Designing a nanobody against a DUF2300 domain-containing protein

Target sequence: MSSYISMPSPRMRLHAWAQLPTLLLLISSALAREPVCLPRPDIQQKLATLAKGWHGRLSHEEGYAPPTAFTVCQLHSGLPYADHQLQRIYIRNLAGVNDEITLAHEYLHLAFSHHPRGRNETFIETMALSLVESP

Starting nanobody: EVQLVESGGGQVETGGSLRLSCQASGSNVESVVMAWFRQRPGKEREFVATIDPEGGTTTYGSSVKGRFTISRDNAKSTVYLQMNSLKPEDTAVYYCYAFVGRARSWGQGTQVTVSS

The site is mostly helical, with hydrophobic target residues Val97, Ile101 and Leu129 alongside acidic Glu121 and Glu125. The nanobody meets it with all three CDR loops and framework residues such as Phe37, Phe47 and Trp106. Numbering runs sequentially along each chain, not by an antibody scheme.

Every structure and binding verdict here comes from computation, not experiment. Each variant is built on and compared with the reference, the best design so far.

1. Q: With P53Y and R104K, is the binder predicted to hold the target any differently?
A: Yes, its predicted hold weakens. In CDR2, Tyr53 loses proline's packing against target Thr122. In CDR3, Lys104 keeps arginine's hydrogen bond to target Thr102 and adds one to the Asn98 backbone, but loses the salt bridge to Glu125. Either replacement could be responsible.

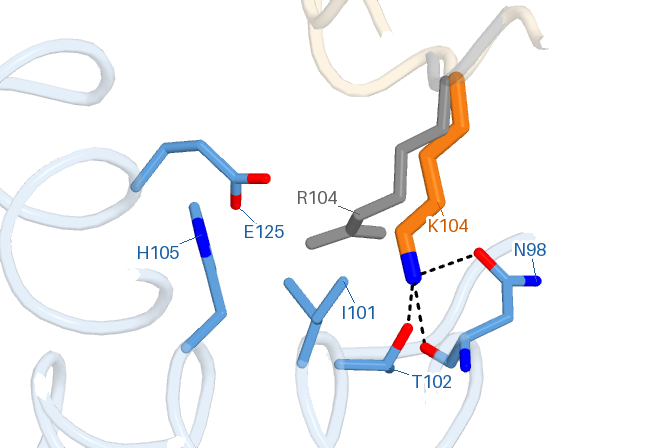
R104K, with the old side chain gray, the new one orange, and target residues including Asn98, Thr102 and Glu125 blue. Here and below, any dashes link polar atoms that lie close in one sampled model; the text follows the consensus of the predictions, so the two can differ.

2. Q: Do D52Y and R104L make this a better predicted binder?
A: No, a far worse one, with no reliable pose. Asp52 in CDR2 has no steady contact to lose, whereas leucine at 104 cannot reproduce arginine's polar bonds. That casts suspicion on R104L without isolating it.

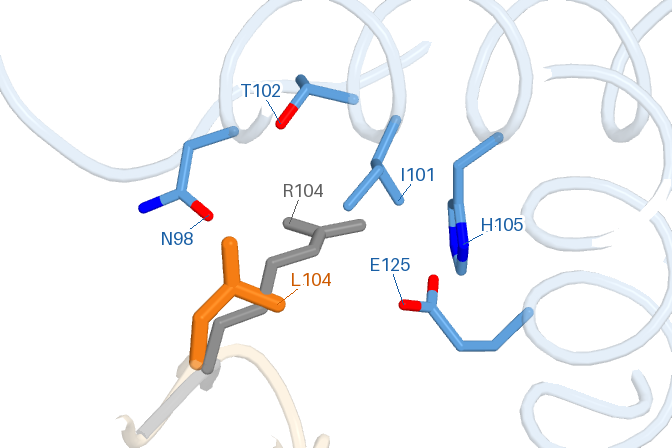
R104L, laid onto the reference pose, near target Thr102 and Glu125.

3. Q: Is the R104T variant expected to bind more tightly than the reference?
A: No, much less tightly. The short threonine only grazes target Asn98, and the bonds to Thr102 and Glu125 vanish. Binder Ala35 gains contact with target Leu129, but this reference appears to depend on arginine's reach and charge.

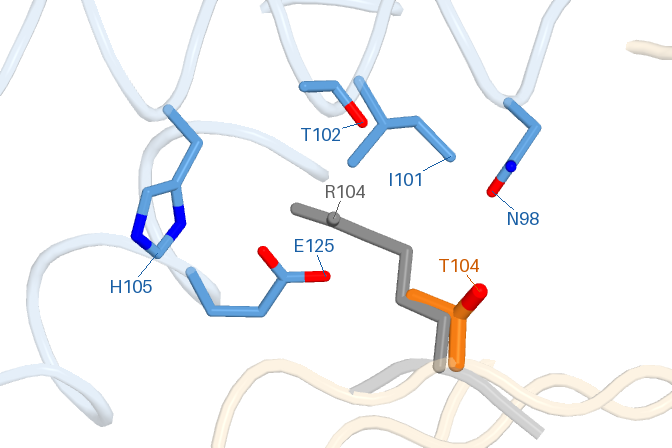
R104T beside target Asn98, Thr102 and Glu125.

4. Q: Evaluate P53F: is predicted binding better, worse or equivalent?
A: Equivalent, so the reference stays. Proline rests against target Thr122, while phenylalanine only brushes it, suggesting that this CDR2 contact contributes little.

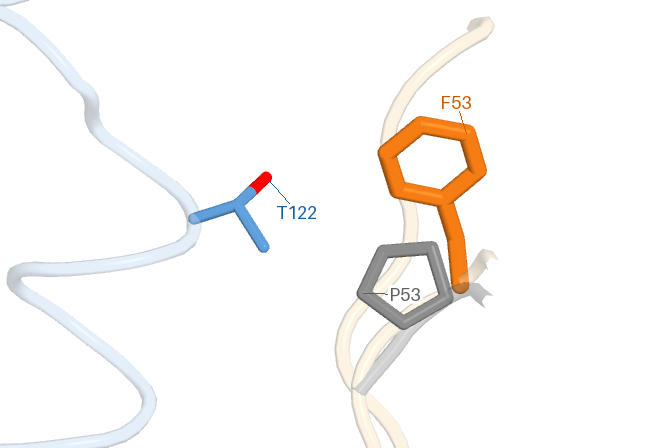
P53F beside target Thr122.

5. Q: If we swap in V33S, does the modelled hold change?
A: Yes, it weakens sharply. Val33 in CDR1 packs against target Thr122 and Glu125, whereas the serine variant cannot be placed with confidence. A small polar side chain probably supplies too little packing surface.

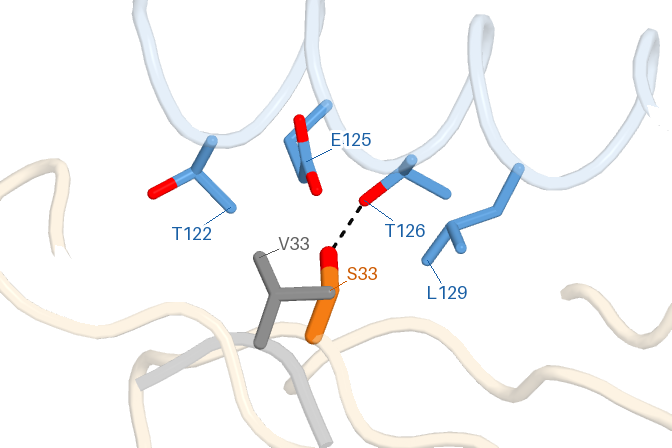
V33S with target Thr122, Glu125, Thr126 and Leu129.

6. Q: Does T59N make a better binder in the prediction?
A: No, it is about the same and is not kept. Threonine and asparagine, both small and polar, lie against target Ser130 from this CDR2 position.

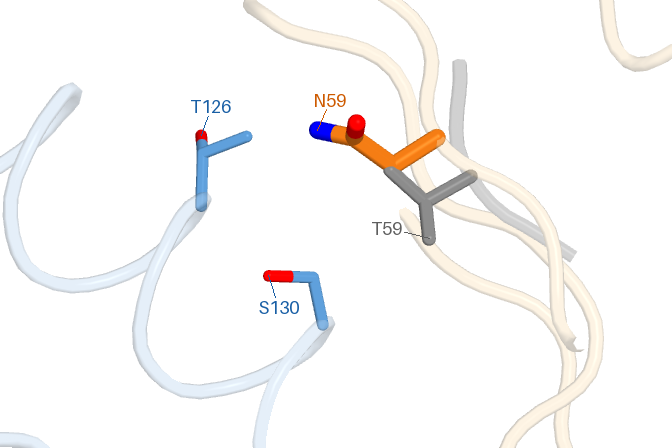
T59N near target Thr126 and Ser130.

7. Q: Is the R104W variant predicted to bind more tightly than the reference?
A: No, far less tightly. Tryptophan packs against target Asn98 but gives up the Thr102 hydrogen bond and Glu125 salt bridge. In this setting, bulk seems a poor substitute for those bonds.

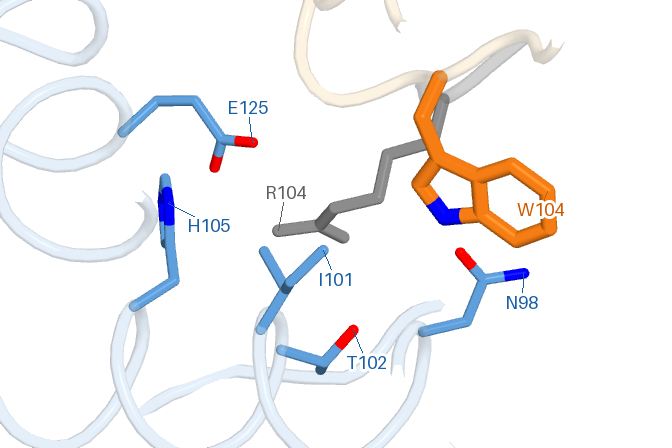
R104W among target Asn98, Thr102 and Glu125.

8. Q: Evaluate Y97D: a better, worse or equivalent predicted binder?
A: Far worse, and its pose is uncertain. Tyr97 in CDR3 touches target Ile101 and Leu129 and hydrogen-bonds to Glu125. Aspartate would put a negative charge beside that glutamate and two hydrophobic residues, a likely mismatch.

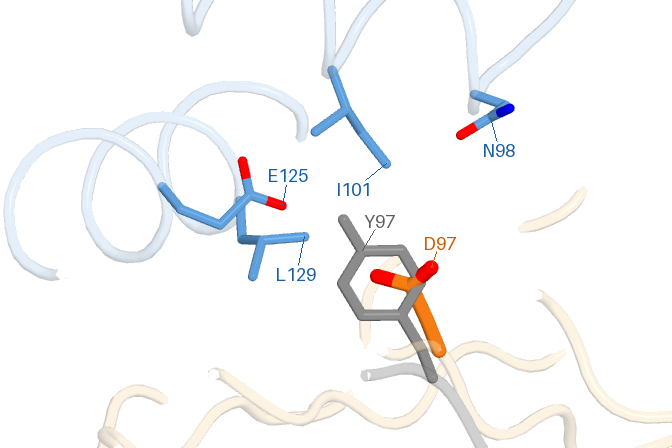
Y97D with target Ile101, Glu125 and Leu129.

9. Q: With T50L and R102L swapped in, does the computed hold differ?
A: Yes, it loosens. In CDR2, Leu50 adds target Thr126 to the existing Leu129 contact. In CDR3, Leu102 still touches target Glu121 but loses salt bridges to Glu106 and Glu121 and a hydrogen bond to the Pro80 backbone. Binder Tyr97 and Phe99 also lose packing against target Ile101 and His105, respectively. The lost polar bonds may outweigh any gain at 50.

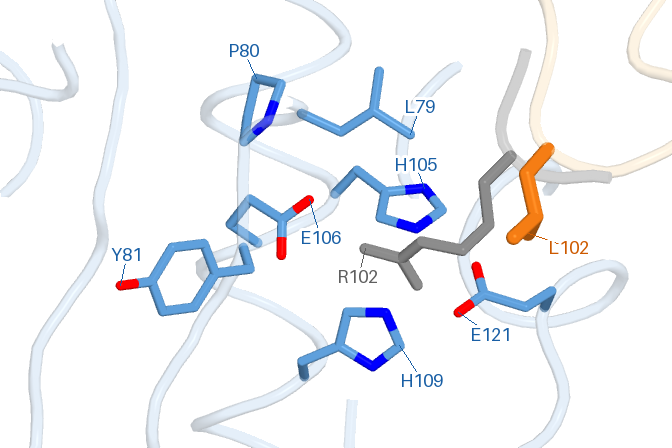
R102L near target Pro80, Glu106 and Glu121.

10. Q: Does T50V make this a better predicted binder?
A: Yes, and it becomes the reference. Valine trades threonine's hydroxyl for a methyl, keeping target Leu129 and adding Thr126. A nonpolar group of similar size seems to suit this patch, even though binder Phe37 and Arg45 lose their respective contacts with target Ile101 and Val97.

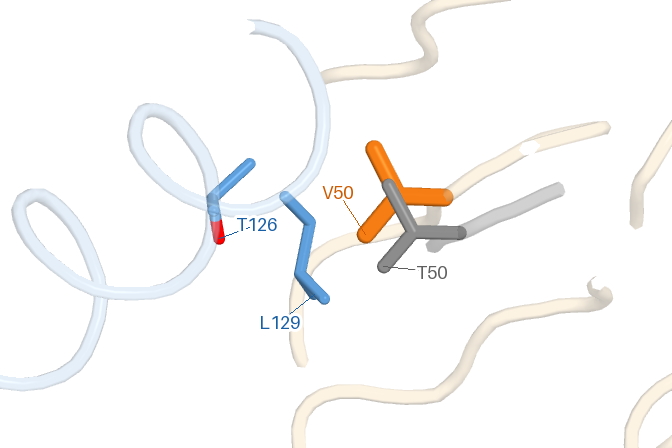
T50V beside target Thr126 and Leu129.

11. Q: Is the T57S variant expected to bind more tightly than the reference?
A: No, about as tightly, and it is set aside. Neither side chain at this CDR2 position makes steady contact. Elsewhere, gains in framework packing accompany losses at binder Val50 and Tyr97.

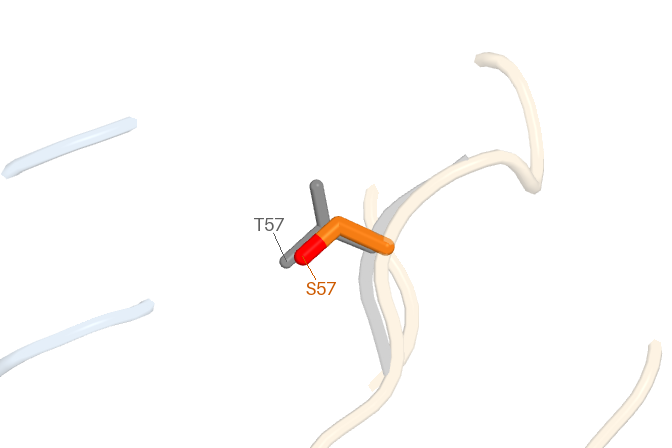
T57S, with the old binder laid onto the new pose and no target residue close enough to draw.

12. Q: Evaluate V50I with F99Y: is modelled binding better, worse or equivalent?
A: Far worse. Ile50 retains target Thr126 and Leu129. In CDR3, Tyr99 keeps phenylalanine's packing against target Glu125 and turns the Glu121 contact into a hydrogen bond. Binder Thr59 and Arg102 lose packing against target Ser130 and Glu121, respectively, but these shifts hardly explain so large a drop.

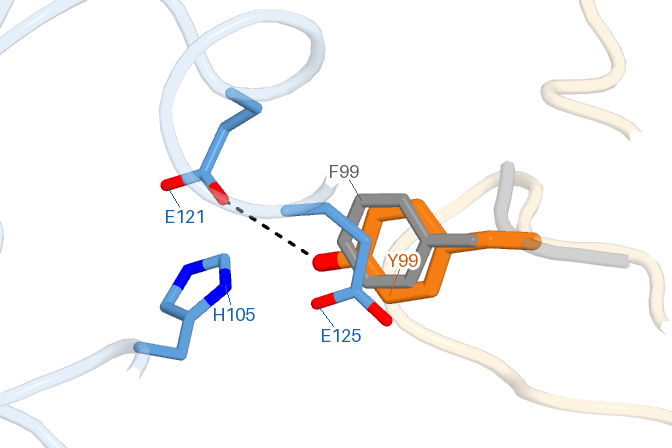
F99Y with target His105, Glu121 and Glu125.

13. Q: If we swap in V33I, is the binder predicted to hold on differently?
A: Yes, it holds on better and becomes the reference. Val33 touches only target Thr122 in the outgoing reference, while the longer isoleucine also reaches Glu125. Binder Phe37 gains packing against target Val132, and binder Phe47 forms a backbone hydrogen bond with it. Some packing is lost elsewhere, but the extra carbon may seat the nanobody more snugly.

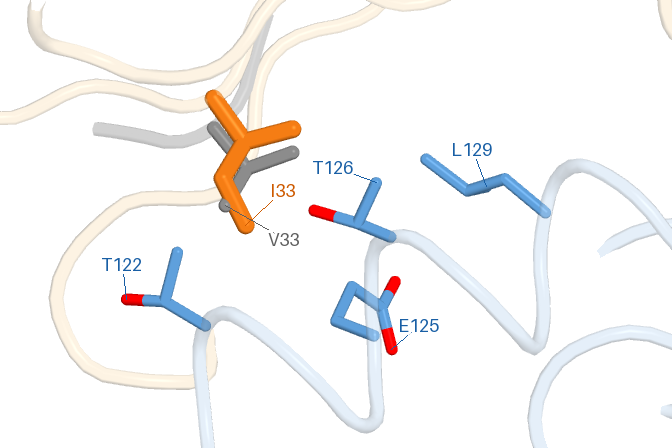
V33I near target Thr122, Glu125 and Thr126.

14. Q: Do Y97I and F99Y make a better predicted binder?
A: Yes, and both are carried forward. Ile97 makes no steady contact, giving up tyrosine's hold on target Glu125 and Leu129. Tyr99 keeps its packing against target Glu125, adds His105 and hydrogen-bonds to Glu121, while binder Arg104 gains hydrogen bonds to target Asn98. F99Y also appears in variant 12, so its partners probably matter, and neither replacement earns the credit alone.

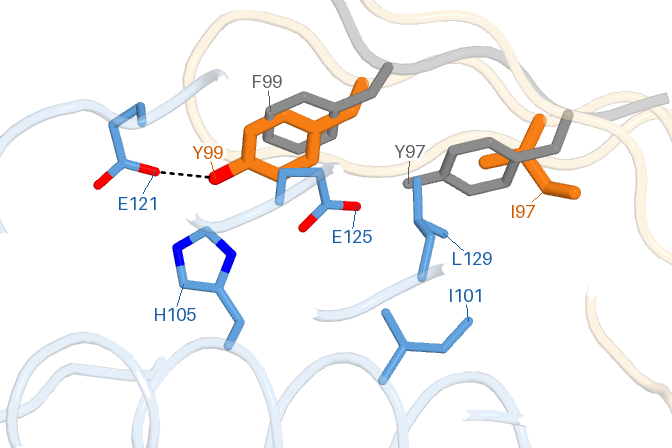
Y97I and F99Y with target His105, Glu121, Glu125 and Leu129.

15. Q: Is the Y99N variant computed to bind more tightly than the reference?
A: No, about as tightly, so Tyr99 stays. Asparagine loses target His105 and Glu121 but still packs against Glu125 and now hydrogen-bonds to it. One acidic partner may stand in for the other.

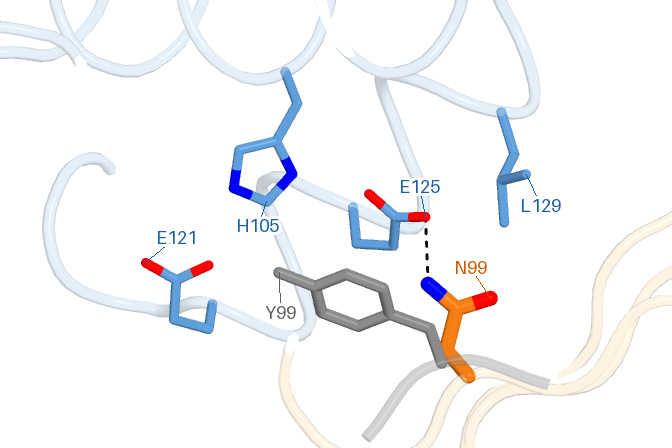
Y99N beside target His105, Glu121 and Glu125.

16. Q: Evaluate T59S with R104F: better, worse or equivalent in predicted binding?
A: Equivalent, and neither is kept. Ser59, like threonine, only skims the target. Phe104 loses arginine's hydrogen bonds and salt bridge but packs against target Asn98 and Ile101, where binder Trp106 loses packing. Binder Tyr99 gains target Ile101 and Leu129 and a hydrogen bond to His105. The remodelled surroundings may make arginine less necessary than before.

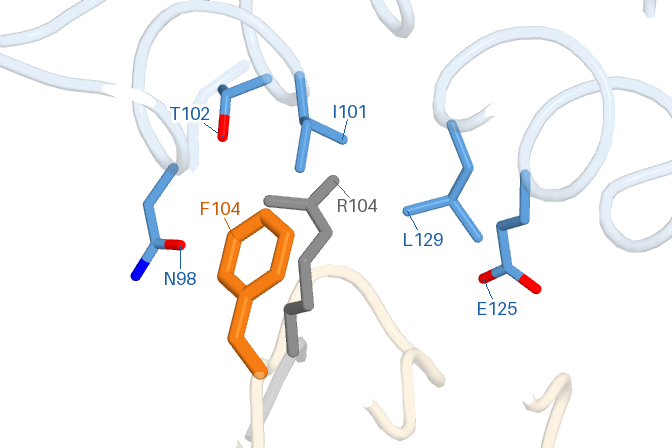
R104F near target Asn98, Ile101 and Glu125.

The best design is variant 14, which carries V33I, T50V, Y97I and F99Y. It is predicted to bind far better than the start, with a confidently modelled interface.

Final nanobody: EVQLVESGGGQVETGGSLRLSCQASGSNVESVIMAWFRQRPGKEREFVAVIDPEGGTTTYGSSVKGRFTISRDNAKSTVYLQMNSLKPEDTAVYYCIAYVGRARSWGQGTQVTVSS

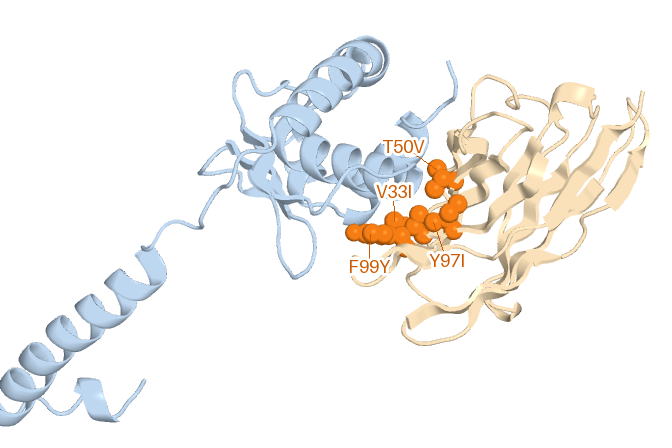
The final complex, with the target pale blue, the binder pale orange and side chains that differ from the start as orange spheres.

For this target, the predictions favor branched nonpolar side chains against the helix from Thr122 to Leu129: isoleucine at binder position 33 and valine at 50. Larger residues at 50 appear only in losing pairs. Framework Phe37, Phe47 and Trp106 cover further hydrophobic surface, though no variant tests them.

Near target Glu121 and Glu125, the predictions favor hydrogen-bond donors and positive charge. Tyrosine or asparagine serves at binder position 99 alongside Ile97. Arginine is the best-supported choice at 104, although phenylalanine is tolerated with T59S in the final background, and Arg102 seems worth keeping. Binder positions 53, 57 and 59 accept the single replacements tried without benefit. The predictions argue against serine at 33, aspartate at 97, and removing Arg104's polar bonds without compensating contacts.